# Fitting a three-helix minibinder to a Streptomyces DUF1801 protein

A helical surface rich in alanine, leucine and arginine poses a mixed chemical problem. A binder must cover nonpolar side chains closely enough to exclude water, while leaving the charged groups among them either solvated or paired. The DUF1801 domain-containing protein from Streptomyces offers such a surface, and the starting design meets it with three helices in 86 residues.

Target sequence: MHCTDTEASAARDSAAALRPLLDALQPEMLTAIRETVAGAEKAAWLRVVARRVRAIAPGPYAVAVFANVGPKLGMGHDDYSARNVDLYAEVEDQDEPSETCDFDDAALTRALGALAELLRPSDGAQLDVHLDQEGEGN

Starting binder sequence: MSEEEKEKQKEAKGLAKRIISDIEFLLEVSKEDEDEKNDDIDEAKGFLFSLGNIIYNIMDKDDPKYKEFKEILEKLYKEIEELKKQ

Predicted structure:
């Protein structure tokens, strides 16, 4: 199956058309959107992270751990991008990861950046992602 | 409007814009990774569904802007579904 540029452009144009309507909302409504959507957005980006990690390291892992997740991730300066992920076979307390993988995946980096903005961790914070085999729902 | 209210409005507008940018990004990434295409499209649909639910819950259904939101969201949903068929 192959997505054409014309059809993707139509969807992007329609998404962009929502912006002026959002900008016209009263501040109280915008605050309600922020508070409600942040939870759904976190869940969605966590699913993207889990899916991309399973593609990079398909073993039976329970948790992926990213060190150095912070506000600069995905801001166009690669100096602060997370570059590896530690994989743990069990959720239980383990001293060392089962595997450590490097990654260079634009969607994973964008998802980590979005999560960093939503969670607002201190620089160098650790992000733990549960690797549900499917259906980590929101 | 107080400075505190201005900051809240700026933050909320930034988050709302982020949702739209994330949908656009996921759609763009789906063009580059055929193996992940349908899952990325499904995540974009999830963002859209969440936005639609919020708009439905907070807006007066008689407000003309609600009808505009609804029309655009329904159109966008159909356009995203068409991406999966290709």
């Amino acid at each position: 199956m192959h997505c054409t540029d014309t059809e993707a452009s139509a969807a992007r144009d329609s998404a962009a058309a929502l912006r002026p309507l959002l900008d016209a909302l009263q501040p109280e409504m915008l605050t309600a959107i922020r508070e409600t959507v942040a939870g759904a957005e976190k869940a969605a980006w966590l699913r993207v992270v889990a899916r991309r990690v399973r593609a990079i390291a398909p073993g039976p892992y329970a948790v992926a751990v990213f060190a150095n997740v912070g506000p600069k991730l995905g801001m166009g300066h690669d100096d602060y991008s997370a570059r590896n992920v530690d994989l743990y076979a069990e959720v239980e307390d383990q001293d060392e990861p089962s595997e450590t993988c490097d990654f260079d995946d634009a969607a994973l980096t964008r998802a980590l950046g979005a999560l960093a903005e939503l969670l607002r961790p201190s620089d160098g914070a650790q992000l733990d992602v549960h690797l549900d085999q499917e259906g980590e729902g929101n | 409007m107080s400075e505190e209210e201005k900051e809240k409005q700026k933050e909320a507008k930034g988050l709302a814009k982020r949702i739209i940018s994330d949908i656009e990004f996921l759609l763009e990434v789906s063009k580059e990774d055929e193996d992940e295409k349908n899952d990325d499209i499904d995540e974009a649909k999830g963002f859209l569904f969440s936005l639609g639910n919020i708009i439905y819950n907070i807006m007066d259904k008689d407000d003309p802007k609600y009808k505009e939101f609804k029309e655009i969201l329904e159109k966008l949903y159909k356009e995203i579904e068409e991406l999966k068929k290709q």

All structures and changes in binding described here are computed from predicted interfaces, not measured. Each candidate is made by editing the incumbent, the best binder so far, and is then compared with it.

## Candidate 1: Q9V

Binder Q9, in helix 1, rests against target P27. Replacing it with valine leaves the modelled interface essentially unchanged. V9 reaches the same proline, which suggests that this contact has no particular need for an amide. The starting design remains the incumbent.

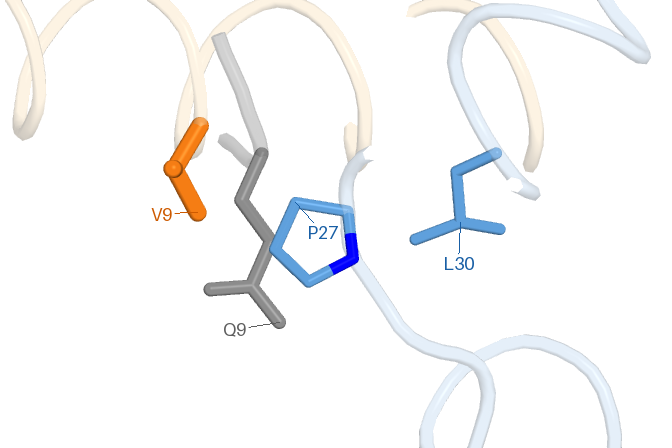
The Q9V edit beside target P27 and L30, with the old side chain in gray, the new one in orange and target residues in blue. Throughout, dashed lines are the polar contacts of just the one model drawn; the discussion ignores those that don't recur across predictions.

## Candidate 2: E28Y

Further along helix 1, binder E28 forms a salt bridge with target R12. With tyrosine in its place, the modelled interface deteriorates sharply, and the edit is discarded. The binder can no longer be placed reliably, so Y28 has no contacts to interpret. Losing a negative charge beside arginine is a plausible cause, as is the bulk of the ring.

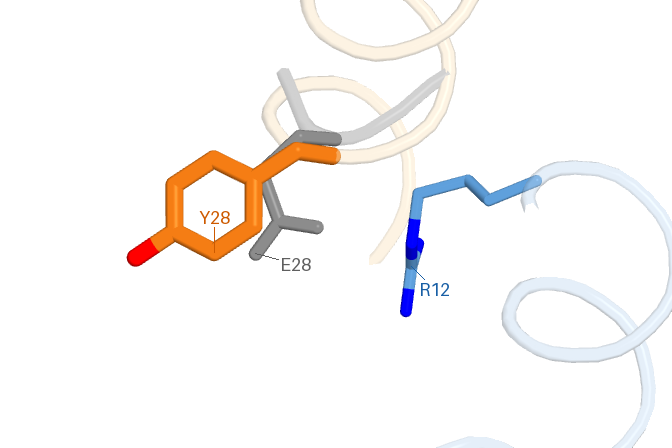
The E28Y edit and target R12.

## Candidate 3: A12T and I19V

In helix 1, binder A12 lies against target L30, and binder I19 against target V37. The candidate carrying threonine and valine at these positions underperforms in silico and is set aside. Its placement is uncertain. Threonine adds a branch near the backbone, which helices accommodate less readily than alanine, while valine shortens a nonpolar contact. Either could be responsible.

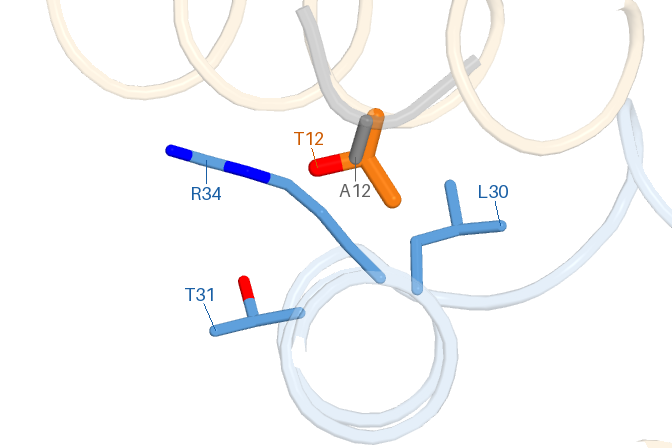
The A12T edit with target L30, T31 and R34.

## Candidate 4: E43S and E79P

Binder E43, in helix 2, makes salt bridges with target R47 and R51. Binder E79, in helix 3, touches target A10 and A11 and hydrogen bonds to S14. Changing them to serine and proline is expected to reduce affinity greatly, so the incumbent stands.

No dependable bound arrangement emerges. Serine cannot replace the charge pairing, and proline, lacking a backbone NH, tends to disrupt helices. Both are credible liabilities, but this candidate cannot separate them.

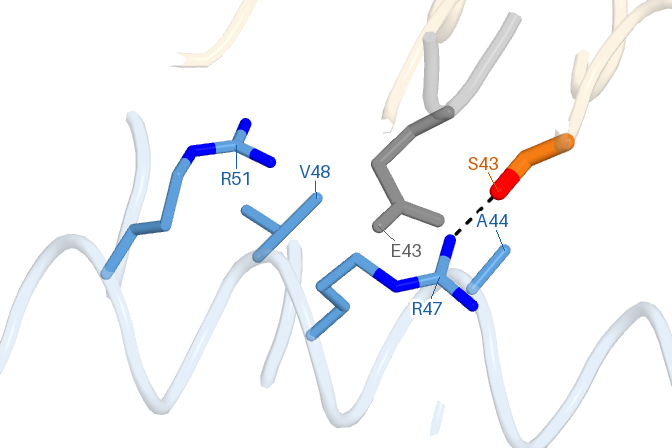
The E43S edit with target A44, R47, V48 and R51.

## Candidate 5: D22N and V29I

Both edits lie in helix 1. Binder D22 contacts and hydrogen bonds to target W45 and forms a salt bridge with R110, while sitting near the similarly charged E41. Binder V29 touches target A107. With asparagine and isoleucine installed, the modelled interface improves, and this candidate becomes the incumbent.

N22 hydrogen bonds to target E41 and R110 and stays against W45. I29 keeps the contact with target A107, where its extra carbon may give a closer fit. Elsewhere, binder E11 loses its salt bridge to target R120. The gain belongs to the pair, since these contacts do not establish which edit matters.

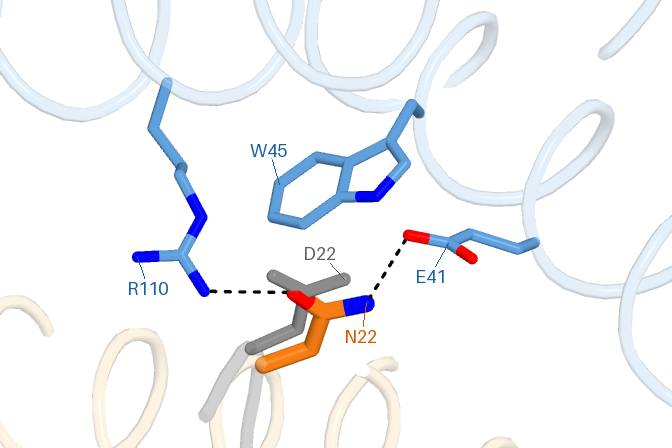
The D22N edit with target E41, W45 and R110.

## Candidate 6: A12S and K65L

Binder A12 now touches target L30 and R34. Binder K65, in helix 3, lies against target A24 and hydrogen bonds to its backbone. The combination of serine and leucine outperforms the incumbent in silico, and both edits are carried forward.

S12 only grazes target L30, T31 and R34, while L65 keeps the contact with A24 without the hydrogen bond. Binder A16 and L51 gain contact with target I33, and binder F25 with target W45, although some other contacts lapse. Leucine may suit the nonpolar alanine better than lysine does, or the binder may settle differently as a whole. Neither edit can be credited alone.

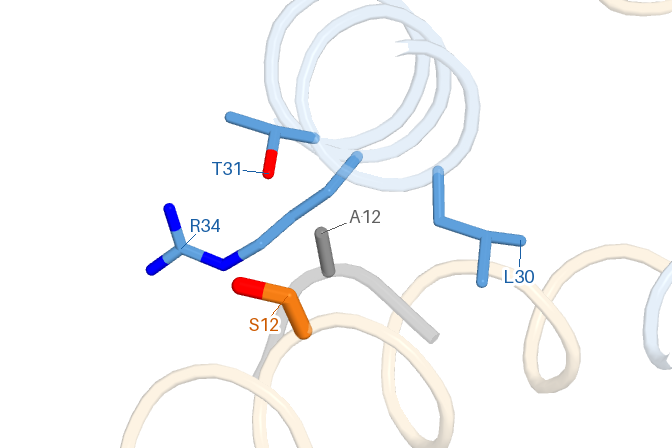
The A12S edit with target L30, T31 and R34.

## Candidate 7: K31S and E79D

Binder K31, late in helix 1, pairs with target D5 and touches A8. Binder E79 still meets target A10, A11 and S14. Shortening them to serine and aspartate causes the modelled interface to deteriorate markedly, and neither edit is kept.

D79 preserves the glutamate's contacts, whereas S31 has no persistent partner. Binder E28 also loses its salt bridge with target R12. This points toward lost charge pairing at the end of helix 1, although aspartate's weaker preference for helices could contribute.

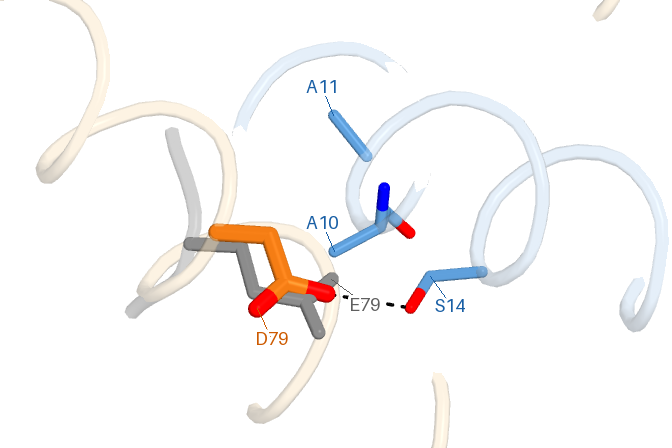
The E79D edit with target A10, A11 and S14.

## Candidate 8: Q9M and M59Y

Binder Q9 touches target P27, and binder M59, in the loop after helix 2, touches target L25. Introducing methionine at 9 and tyrosine at 59 is expected to reduce affinity, leaving the incumbent in place.

Both new side chains reach further, M9 adding target L30 and Y59 adding target M29. The contacts therefore do not explain the loss. Touching more of the target need not mean fitting it better.

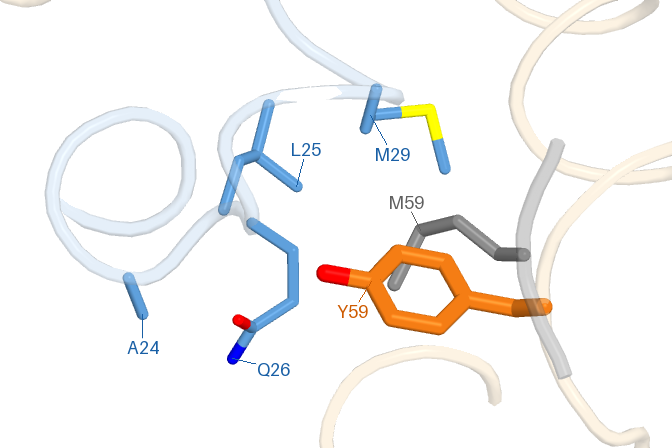
The M59Y edit with target A24, L25, Q26 and M29.

## Candidate 9: F47I

Binder F47, in helix 2, lies against target E41 and A44. Isoleucine here is expected to enhance affinity, and this candidate takes over as the incumbent.

I47 touches the same residues, but helix 1 adjusts. Binder L15 gains target I33, and binder A16 trades target I33 for R19 and L22. Binder K13 and K17 lose contacts with target L30 and D23, respectively. The edit is isolated, so it earns the credit. A reasonable inference is that a smaller aliphatic side chain lets the helices seat more comfortably than a rigid ring does.

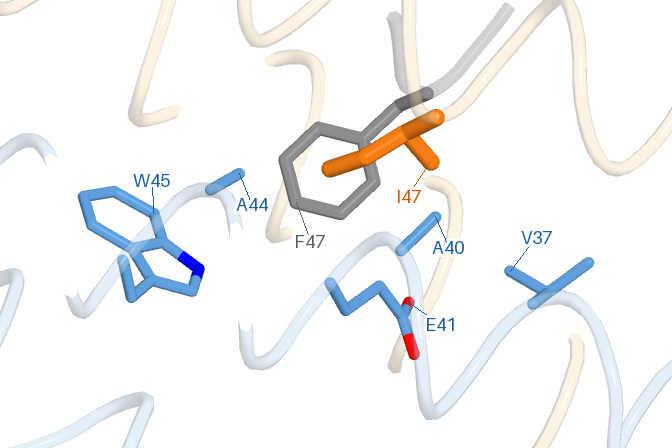
The F47I edit with target V37, A40, E41, A44 and W45.

## Candidate 10: K17V and R18L

In helix 1, binder K17 only brushes target R19, while binder R18 forms a salt bridge with target E41 and touches L118. The candidate with valine and leucine underperforms in silico by a wide margin and is dropped.

V17 remains marginal, and L18 gives up the arginine's partners for a faint contact with target R34. Binder I29 also loses target W45, and binder D39 its salt bridge with target R51. Removing R18 is the likelier cause, since it had more to lose, but the valine edit is not excluded.

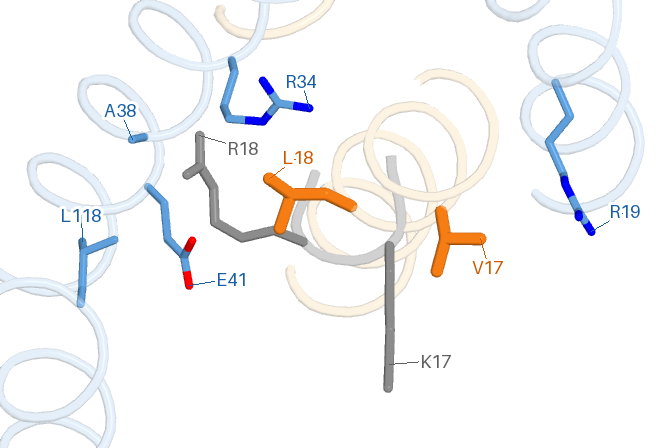
The R18L and K17V edits with target R19, R34, A38, E41 and L118.

## Candidate 11: L15Q

Binder L15, in helix 1, contacts target I33 and R34. Glutamine performs about as well in silico, so the incumbent keeps its leucine.

Q15 loses target I33 but stays against R34 and makes a hydrogen bond with it involving the backbone. Neighbouring contacts reshuffle, and the gains may offset the losses. The salt bridge from binder R18 to target E41 disappears without an overall penalty, which cautions against blaming that bridge alone for the preceding result.

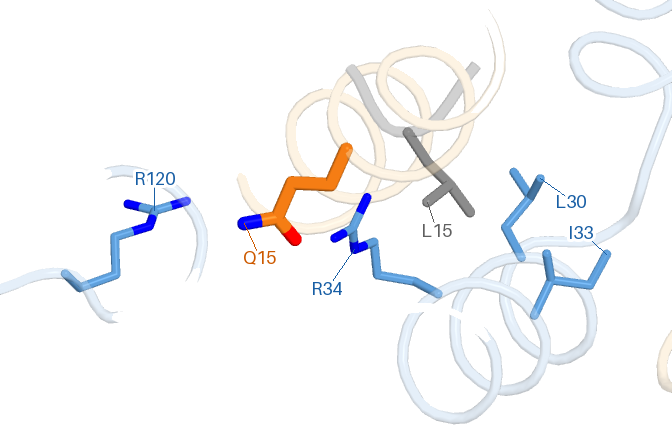
The L15Q edit with target L30, I33, R34 and R120.

## Candidate 12: D39V and I58T

In helix 2, binder D39 forms a salt bridge with target R51, and binder I58 rests on target M29. When they become valine and threonine, the modelled interface deteriorates, and the candidate is not retained.

Each new side chain scarcely reaches its former partner. Binder E32 gains a salt bridge with target R52, but binder I29 loses target W45 and A107. Both edits plausibly mismatch their surroundings, one removing charge beside an arginine and the other putting a hydroxyl beside a methionine.

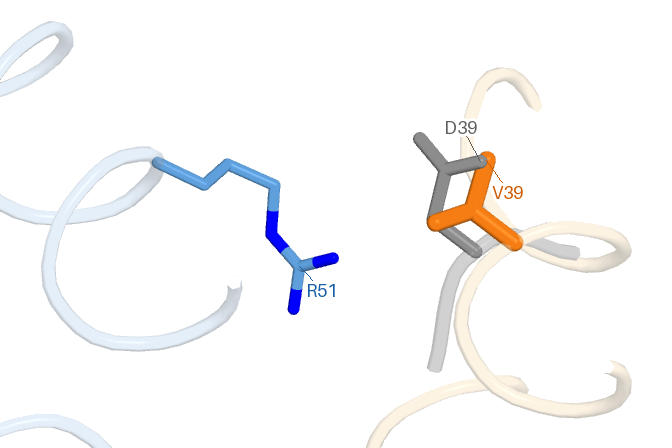
The D39V edit and target R51.

## Candidate 13: N22D

Binder N22 now hydrogen bonds to target E41 and W45 and lies against the tryptophan. Restoring aspartate is expected to leave affinity much as it is, and the incumbent retains asparagine.

D22 again sits near the negative charge of target E41, but preserves the contact and hydrogen bond with W45. Repulsion thus appears to cost little in this background. The result hints that V29I mattered in candidate 5, although the intervening edits prevent a firm assignment.

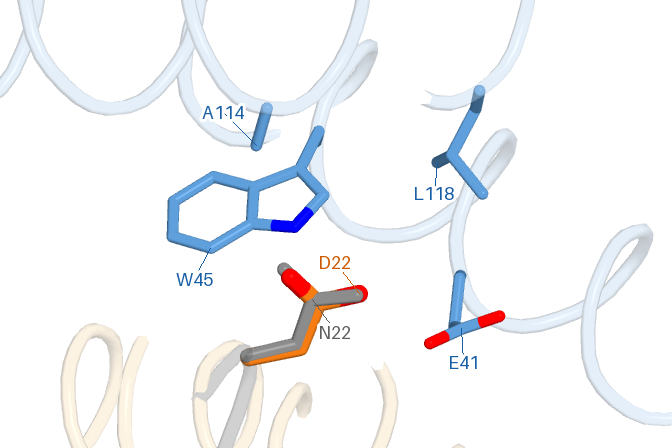
The N22D edit with target E41, W45, A114 and L118.

## Candidate 14: M59V

Binder M59 reaches from its loop to target L25 and M29. With valine there, the modelled interface holds steady, and the incumbent is unchanged. V59 makes only glancing contact with target L25, while several helix 1 contacts rearrange. The methionine's reach seems dispensable, or else is compensated elsewhere.

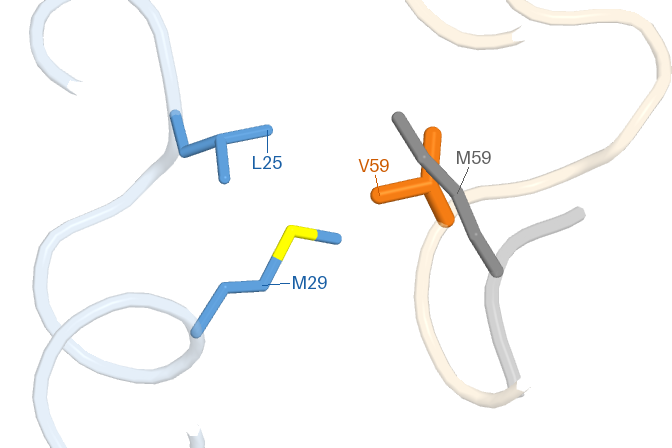
The M59V edit with target L25 and M29.

## Candidate 15: I47Y

Binder I47 sits against target E41 and A44. Substituting tyrosine is expected to reduce affinity substantially, so isoleucine stays.

Y47 keeps target E41 but exchanges A44 for V37 and A40. In helix 1, binder N22 loses its hydrogen bond to target W45, binder L26 loses contact with that tryptophan, and binder R18 loses target L118. Isoleucine ranks above both phenylalanine and tyrosine, suggesting limited room here. The hydroxyl-bearing ring probably shifts and disturbs the neighbouring helix.

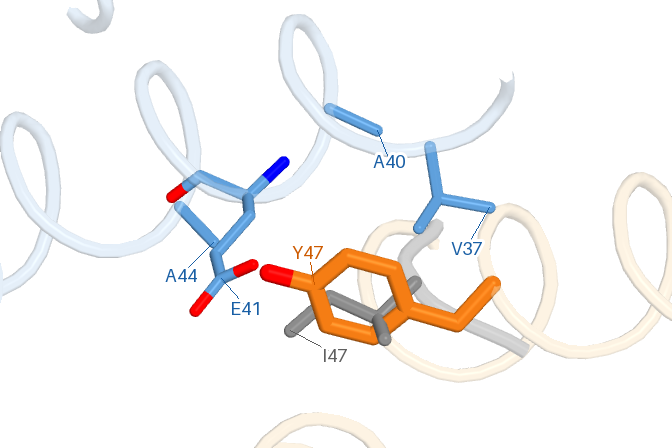
The I47Y edit with target V37, A40, E41 and A44.

## Candidate 16: L15W

Binder L15 still contacts target I33 and R34. The tryptophan candidate is level with the incumbent in silico and does not replace it. W15 retains only target R34, while binder S21 and E24 gain polar contacts with target R19 and some other contacts fade. Leucine, glutamine and tryptophan all fare similarly, which suggests a position with room for varied side chains.

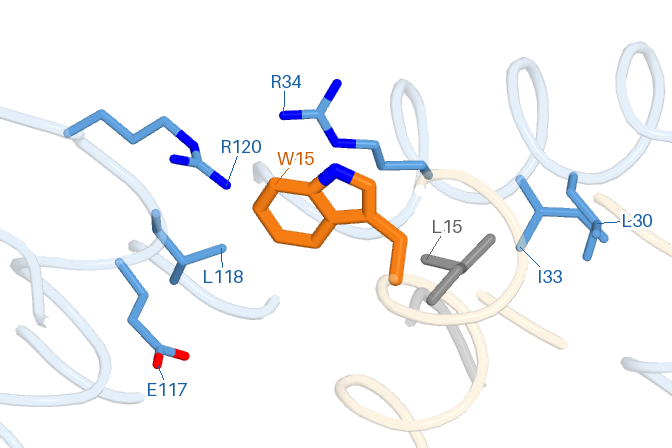
The L15W edit with target L30, I33, R34, E117, L118 and R120.

## The resulting design

The best design is candidate 9, carrying A12S, D22N, V29I, F47I and K65L. It far outperforms the starting design in silico, and its interface is predicted with confidence.

Final binder sequence: MSEEEKEKQKESKGLAKRIISNIEFLLEISKEDEDEKNDDIDEAKGILFSLGNIIYNIMDKDDPLYKEFKEILEKLYKEIEELKKQ

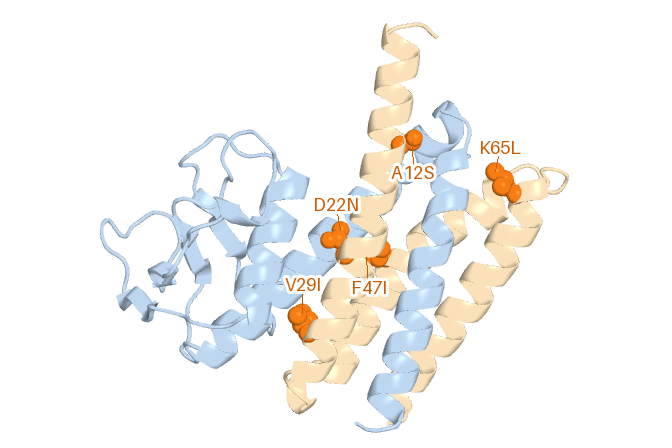
The final complex, with the target in pale blue, the binder in pale orange and side chains that differ from the start as orange spheres.

## What the predictions favor at this site

The predictions favor closely fitted nonpolar side chains across all three helices. Binder F25, L26 and I29 gather around target W45, with a small hydrogen-bonding residue, asparagine or aspartate, at 22. Binder I19, L51, I54 and I58 cover the target stretch from M29 to V37. Binder I20, L65, F69, I72, L73 and L76 cover the stretch from A11 to L25. Many of these were never edited, so their roles rest on modelled contacts alone. The clearest single preference is at binder position 47, where isoleucine is favored over either aromatic tried.

Acidic side chains suit the target's arginines. Binder D33, E36, D39, D40 and E43 face target R47, R51 and R52. Binder E28 pairs with target R12 at the start and R110 in the final model. Binder R18 and K31 also seem worth keeping, although the evidence comes from paired edits and K31 ends up near the like charge of target R12.

Binder positions 9, 15 and 59 tolerate the single edits tried, without predicted gain. The changes to avoid are tyrosine at 28 or 47 and, more tentatively, proline within helix 3 or the removal of charged side chains that have a partner on the target.